User: The target is a NUDIX domain-containing protein from Hyphomicrobiales: MNDGLRTPGLAMRLAFRAAMFAARYSRWMLLGVRGIVLDEAQGVFLVRHSYVAGWHLPGGGVEVGETVHDALARELAEEGNIVVDGAPVLHGVFFNRTLANRDHIAVFLVRGFHQTAARLPDREIADCGFFPLDRLPEGTTQPVRARLAEAIEGAPAAASW

The starting design is an 89-residue minibinder: SIDGVILNEAEAKFLINALLSIFKKLFLKKHPTKEAEESFNKFAKVAFDYIMEVDKERGGKLTVKQTDKLFLREYMKFVGAYVDYKRSQ

Modelled complex:
Amino acid sequence: MNDGLRTPGLAMRLAFRAAMFAARYSRWMLLGVRGIVLDEAQGVFLVRHSYVAGWHLPGGGVEVGETVHDALARELAEEGNIVVDGAPVLHGVFFNRTLANRDHIAVFLVRGFHQTAARLPDREIADCGFFPLDRLPEGTTQPVRARLAEAIEGAPAAASW
Amino acid sequence: SIDGVILNEAEAKFLINALLSIFKKLFLKKHPTKEAEESFNKFAKVAFDYIMEVDKERGGKLTVKQTDKLFLREYMKFVGAYVDYKRSQ
Repeated sequence: MNDGLRTPGLAMRLAFRAAMFAARYSRWMLLGVRGIVLDEAQGVFLVRHSYVAGWHLPGGGVEVGETVHDALARELAEEGNIVVDGAPVLHGVFFNRTLANRDHIAVFLVRGFHQTAARLPDREIADCGFFPLDRLPEGTTQPVRARLAEAIEGAPAAASW
Repeated sequence: SIDGVILNEAEAKFLINALLSIFKKLFLKKHPTKEAEESFNKFAKVAFDYIMEVDKERGGKLTVKQTDKLFLREYMKFVGAYVDYKRSQ
């Protein structure tokens, strides 16, 4: 056995692996979670990522072996230093058009929580914080505004994100 | 299988860059604008640095499969955020 694992042959196998992975993912059904983290005094927690404009609900994909609640707790801790204390309430599941048109998002209302520290900007999160519901930041995305209207103001729930 | 192979630093960098190159082509095929490319390039820097930091925190023990999983997770966060942003315009 030569040292082929660290040669151009391995590099070509890794590139081929990446290509096959990309092709395979286009047939998956994807599940994500997002949290409406709501504080009576401060409003709703929103994030702005460093790679795109706009304010979004915190969240991300559900990983293999996680419940939707596990994924929600993990993403809130990562993106907001938020620890869930109560039982989040499922607001709904929404179809989200993505590159693959296979993404669904479970949205939870989270009222029982505490924040362990202010979430400082880093390489992924350009800004984040709580915003009063009547003074959402400019660039709060339409899907976020729709979810808030449904969950808080009783607007009819959409099927799509 | 290759999925369980533990990557050294050079191999991890190579795999991440290969994923970025392929997914950039896929993303720009659907979103063929200068603004989309600029957003992807920012994502690419963040994703690369993040995955390399996770690998370092875990003692350089990420397998091919773990690297793919981290990349896909970050990529789907980016795509979701980008699509949401475009819908708000």

What does the site look like?

Advisor: Binder helix 1 lies along a largely hydrophobic target helix bearing Leu14, Ala18 and Phe21. Helix 2 meets target loops at Tyr51, Arg123 and Glu124, and helix 3 crosses an acidic patch that includes target Glu75, Glu78 and Glu79. All structures and binding effects here are computed predictions, not measurements.

User: What happens to binding if we go with Y75F?

Advisor: It is predicted to improve, so this mutant becomes the working design. Either ring rests against target Tyr25 and Leu99, suggesting that the hydroxyl is unnecessary. The binder's N-terminal loop also gains hydrogen bonds to target Gly4 and Arg6, though the local contacts don't explain the improvement.

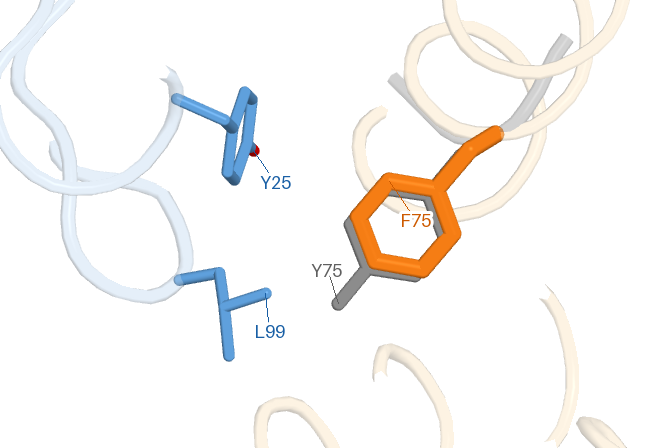
Y75F is shown with the old side chain gray, the new one orange, and target Tyr25 and Leu99 blue. The close-ups each come from a single predicted structure, whose polar contacts are dashed; the description keeps to bonds found in a majority of the models.

User: Tell me whether the E11K mutant gains or loses affinity.

Advisor: It loses a great deal of predicted affinity, so binder Glu11 stays. The glutamate touches target Leu5 and Leu10 and holds target Arg6 through a salt bridge and a hydrogen bond to its backbone. Lysine finds no stable partner, the binder shifts, and the neighboring loop's hydrogen bonds disappear. Reversing the charge beside an arginine probably unfastens this end.

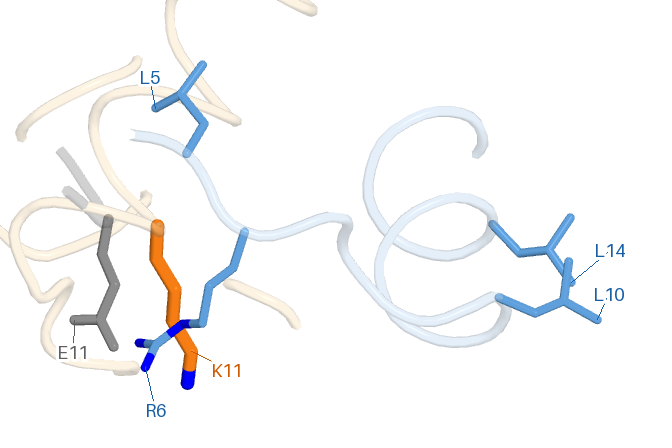
E11K is shown with target Leu5, Arg6, Leu10 and Leu14.

User: Up, down, or flat: how does D68A affect binding?

Advisor: Down, in the prediction. Binder Asp68 pairs with target Arg17 and touches target Phe21, whereas alanine reaches only the ring. Binder Val64 also loses that arginine, so a looser hold on it is the likely cost. The aspartate stays.

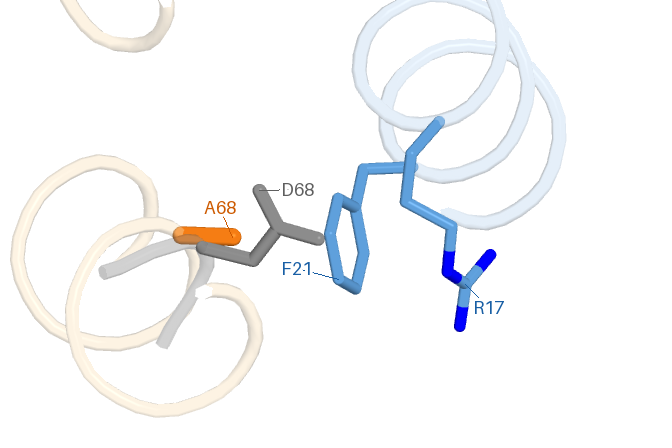
D68A is shown with target Arg17 and Phe21.

User: Rate V46F, D68M and M76R together as a modification.

Advisor: Neutral, by the prediction, and none is carried forward. Binder Phe46 keeps valine's partners, while Met68 trades the salt bridge to target Arg17 for packing against it. Binder Arg76 keeps target Leu30, loses Gly61 and hydrogen-bonds to the backbone of Leu31. Gains and losses may cancel.

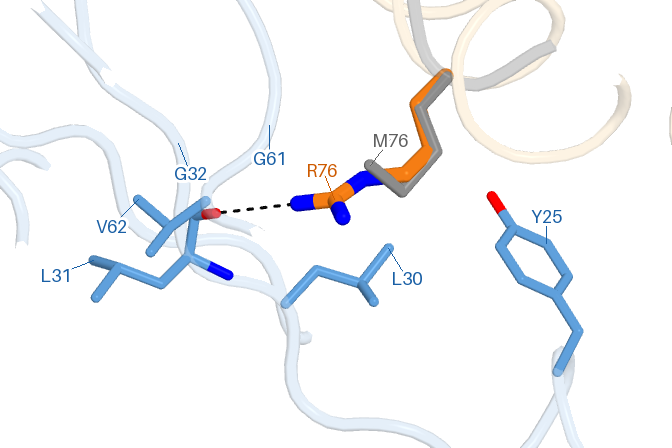
M76R is shown with target Tyr25, Leu30, Leu31, Gly32, Gly61 and Val62.

User: Does combining V46Y, F78Y and S88Q strengthen binding?

Advisor: No, predicted binding gets much weaker, and the working design stands. Binder Tyr46 keeps the same neighbors, but Tyr78 loses target Val52, and binder Gln88 lacks serine's hydrogen bond to the backbone of target Gln142. Added hydroxyls may suit the packing around target Tyr51 poorly, but no single mutation can be blamed.

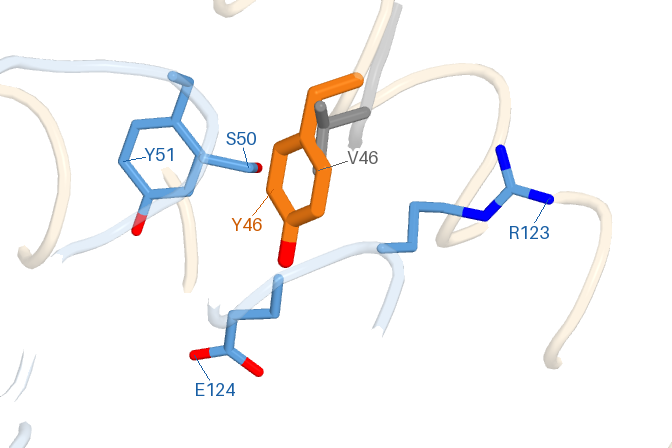
V46Y is shown with target Ser50, Tyr51, Arg123 and Glu124.

User: What happens if we go with L15F, Y50K and Y85I?

Advisor: Predicted binding improves, making this the working design. In helix 1, Leu15 only grazes the target, whereas Phe15 lies against target Leu14, Arg17 and Ala18. In helix 2, Lys50 forms a salt bridge to target Glu124 where tyrosine has no lasting contact. In helix 3, Ile85 keeps target Ala53 and exchanges Val52 for His56 and Thr141. Fuller packing and matched charge could both help, though this mutant cannot separate them.

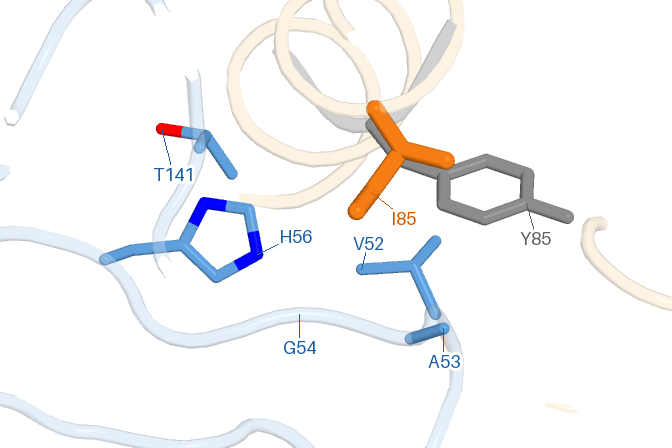
Y85I is shown with target Val52, Ala53, Gly54, His56 and Thr141.

User: Does the S88Y mutant gain or lose affinity?

Advisor: Neither; predicted affinity is about the same, so serine stays. Near the end of helix 3, tyrosine gives up the hydrogen bond to target Gln142 and leans on that residue and Pro143, apparently an even trade.

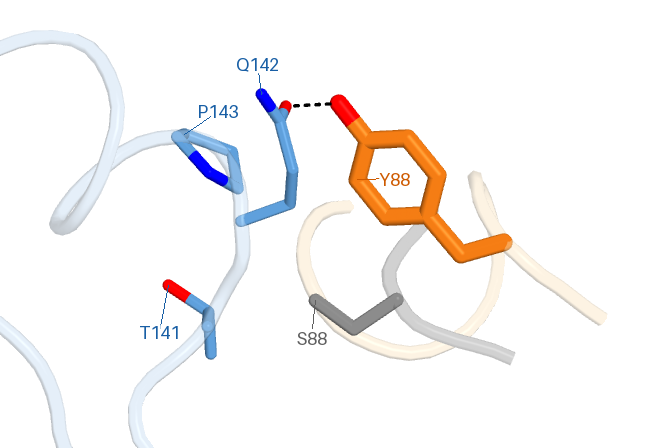
S88Y is shown with target Thr141, Gln142 and Pro143.

User: Up, down, or flat for F43I?

Advisor: Sharply down, as predicted binding goes. Binder Phe43, in helix 2, sits against target Tyr51, and a shorter, branched side chain probably cannot replace its ring. The mutant has no reliably modelled placement, so its contacts are unknown. Phenylalanine stays.

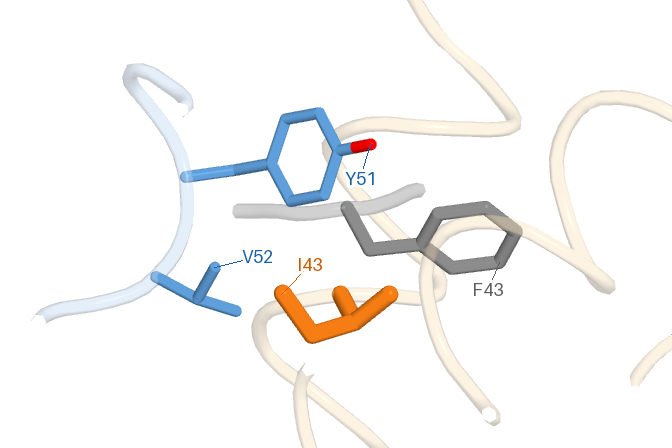
F43I is shown with target Tyr51 and Val52.

User: How would you rate S39Y?

Advisor: Most likely neutral, as computed, and it is not kept. Binder Ser39 just brushes target Tyr51. Tyrosine reaches target Val52, but binder Tyr82 loses that same partner, so the packing seems merely redistributed.

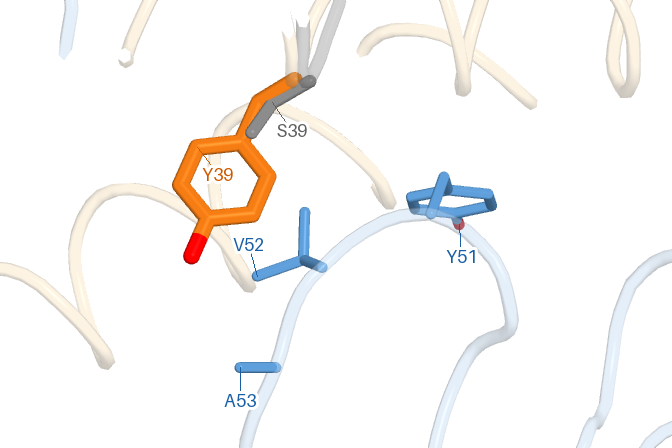
S39Y is shown with target Tyr51, Val52 and Ala53.

User: Does L19I strengthen binding?

Advisor: No, modelled binding stays about the same. Both isomers touch target Ala18 and Phe21 from helix 1, suggesting that either hydrophobic shape serves here. The working design keeps leucine.

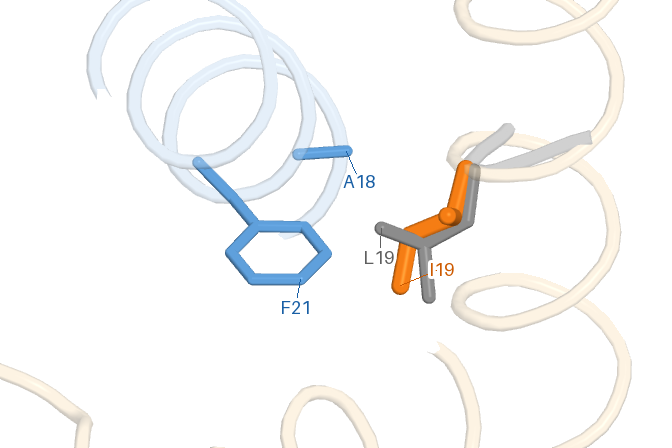
L19I is shown with target Ala18 and Phe21.

User: What happens if we put leucine back with F15L?

Advisor: Predicted binding gets weaker. Binder Phe15 spans target Leu14, Arg17 and Ala18, while leucine holds only Leu14. This isolates one of the earlier combined mutations and supports keeping phenylalanine, probably because its broad ring covers more of the target helix.

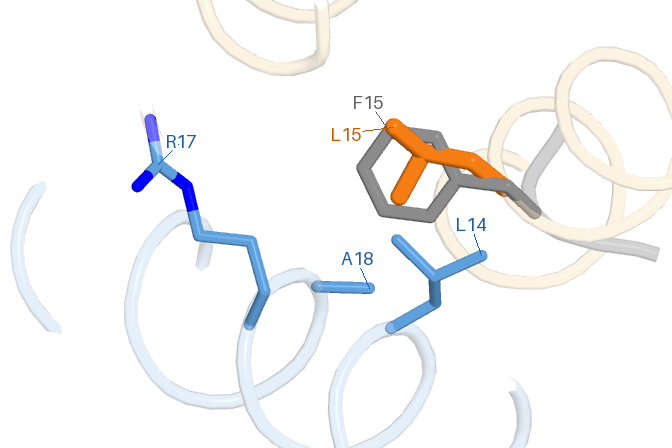
F15L is shown with target Leu14, Arg17 and Ala18.

User: Tell me whether a mutant with K42R, K50E and F78P gains or loses affinity.

Advisor: It is predicted to lose heavily and is set aside. Binder Arg42 scarcely reaches target Tyr51, which lysine rests against. Binder Glu50 pairs with target Arg123 but faces a like charge in Glu124, the former salt-bridge partner. Binder Pro78 loses target Val52 and may distort helix 3, since proline lacks a backbone hydrogen-bond donor. Any of these could contribute.

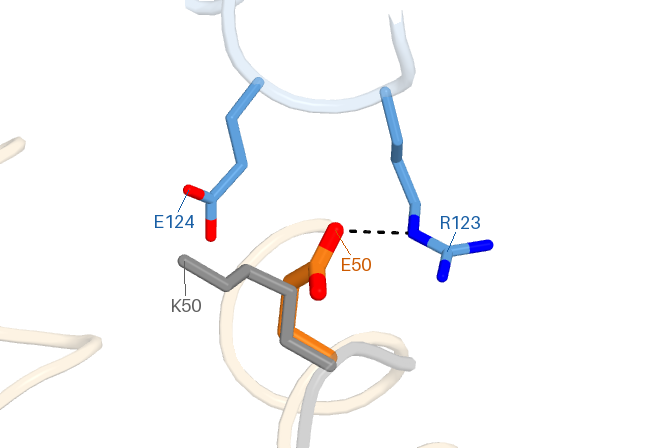
K50E is shown with target Arg123 and Glu124.

User: Is binding up, down, or flat with A81V?

Advisor: Flat, in the prediction, so alanine stays. Binder Ala81 skims target His49, Val52 and His56, while valine packs against target Tyr51, Val52 and His56. There seems to be room for it, but closer contact brings no evident benefit.

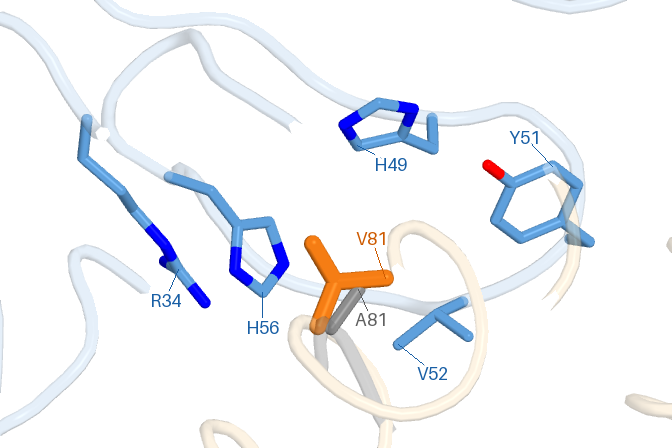
A81V is shown with target Arg34, His49, Tyr51, Val52 and His56.

User: Rate the combination of N8E, A10N and Y82V.

Advisor: It is expected to be neutral, leaving the working design unchanged. Binder Glu8 swaps a hydrogen bond to target Gly4 for a salt bridge to Arg6. Binder Asn10 loses alanine's contact with that glycine, and Val82 retains little of tyrosine's contact with target Val52. The new charge pair may offset the lost packing.

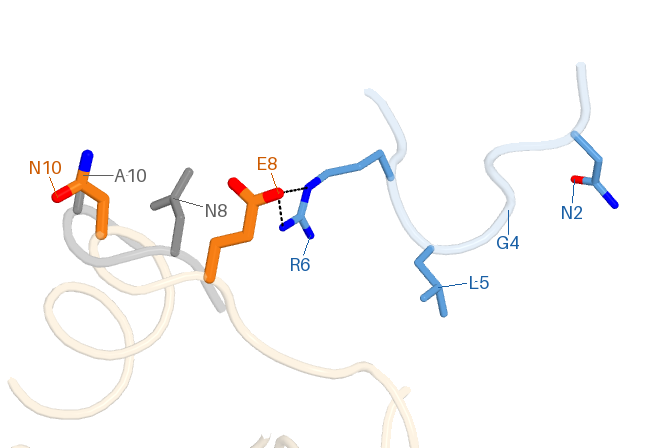
A10N and N8E are shown with target Asn2, Gly4, Leu5 and Arg6.

User: Does I6E make binding stronger?

Advisor: No, predicted binding is roughly unchanged, and isoleucine stays. Either residue in this binder loop hydrogen-bonds to target Arg6 through its backbone, which probably explains why the side chain matters little.

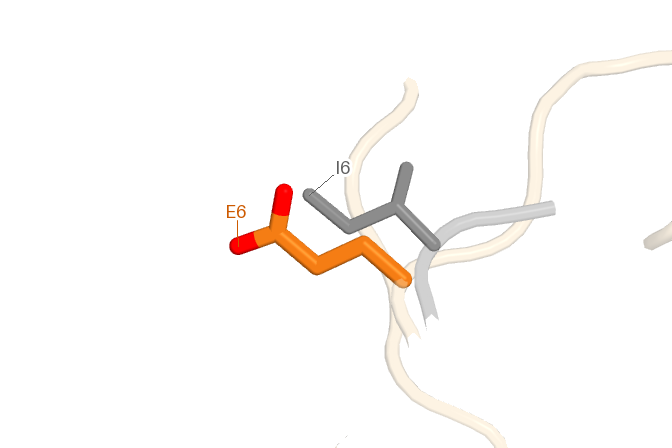
I6E is shown with no target residue near enough to be drawn.

User: What happens to binding with K77R?

Advisor: Nothing much, according to the prediction. Binder Lys77 forms salt bridges with target Glu75, Glu79 and Glu124. Arginine exchanges Glu79 for Glu78 and comes near the like charge of target Arg74. Either positive side chain appears to suit this acidic patch, and lysine stays.

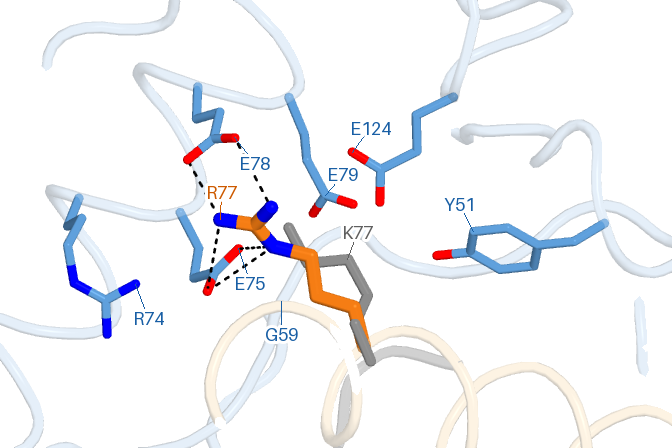
K77R is shown with target Tyr51, Gly59, Arg74, Glu75, Glu78, Glu79 and Glu124.

User: Does the V46P mutant gain or lose affinity?

Advisor: It loses predicted affinity, so valine stays. Binder Val46 touches target Tyr51, Arg123 and Glu124, while proline keeps only the arginine. Besides losing that packing, proline may disturb helix 2.

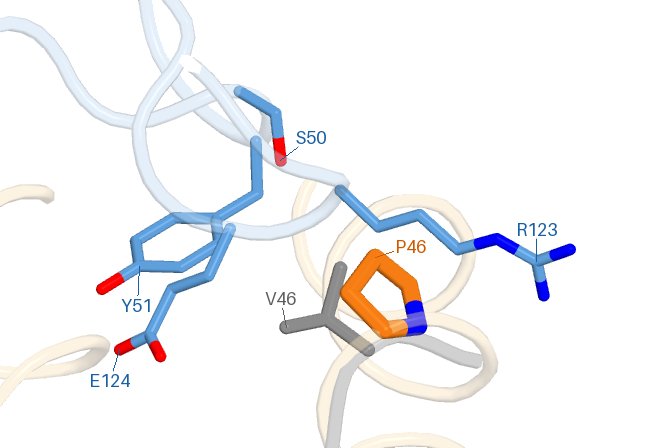
V46P is shown with target Ser50, Tyr51, Arg123 and Glu124.

User: Up, down, or flat: how do L72W, V79T and S88Q together affect binding?

Advisor: Down, as modelled, and none is kept. Binder Trp72 adds target Leu30 to leucine's partners, but binder Thr79 loses valine's contact with target Leu99. Binder Gln88 touches target Thr141 instead of hydrogen-bonding to Gln142. Elsewhere, binder Phe27 loses target Leu99 and binder Phe75 loses target Tyr25. Added bulk or polarity may unsettle this hydrophobic cluster, though the individual effects are unresolved.

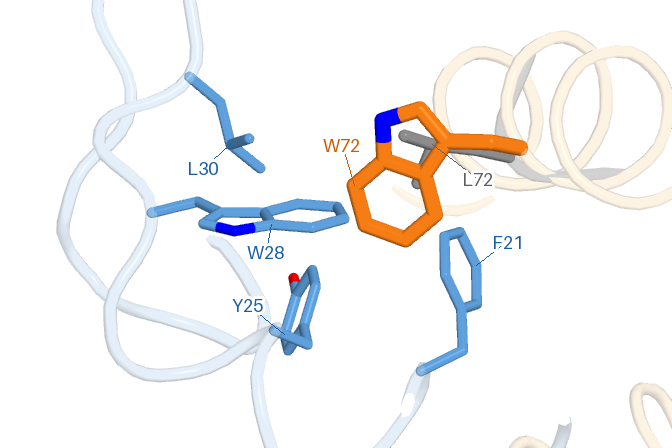
L72W is shown with target Phe21, Tyr25, Trp28 and Leu30.

User: Which design is best overall?

Advisor: The working design carrying L15F, Y50K, Y75F and Y85I is predicted to bind far better than the start, with a confidently modelled interface. Its sequence is: SIDGVILNEAEAKFFINALLSIFKKLFLKKHPTKEAEESFNKFAKVAFDKIMEVDKERGGKLTVKQTDKLFLREFMKFVGAYVDIKRSQ

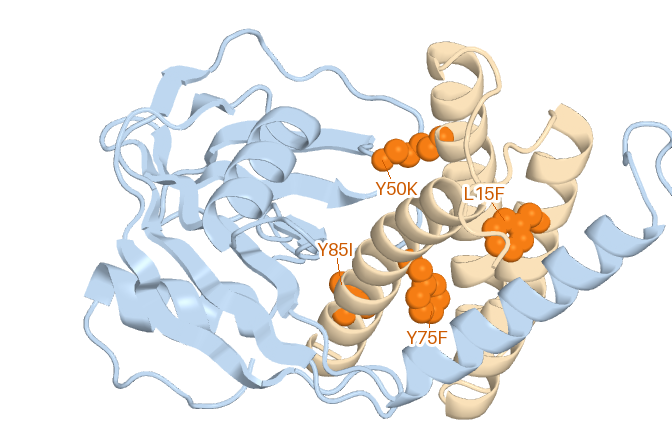
The whole final complex is shown with the target pale blue, the binder pale orange, and side chains that differ from the start as orange spheres.

User: What does this target want from a binder?

Advisor: The predictions favor hydrophobic packing combined with matched charges. Single mutations support phenylalanine at binder position 15 against target Leu14, Arg17 and Ala18, at 43 against target Tyr51, and at 75 against target Tyr25 and Leu99. They also support binder Glu11 and Asp68 facing target Arg6 and Arg17, although methionine at 68 is tolerated in one combination.

The acidic patch accepts lysine or arginine at binder position 77. Binder Lys50 and Ile85 belong to the best design, but their separate contributions are unknown. Binder positions 6, 19, 39 and 81 tolerate the replacements tried without improving.

The predictions argue against a positive charge at binder position 11, alanine at 68, proline at 46, and trading the rings at 15 or 43 for smaller aliphatic side chains. Less certainly, they favor preserving binder Phe78 and the packing around Leu72 and Val79. Extra contact alone does not ensure better predicted binding.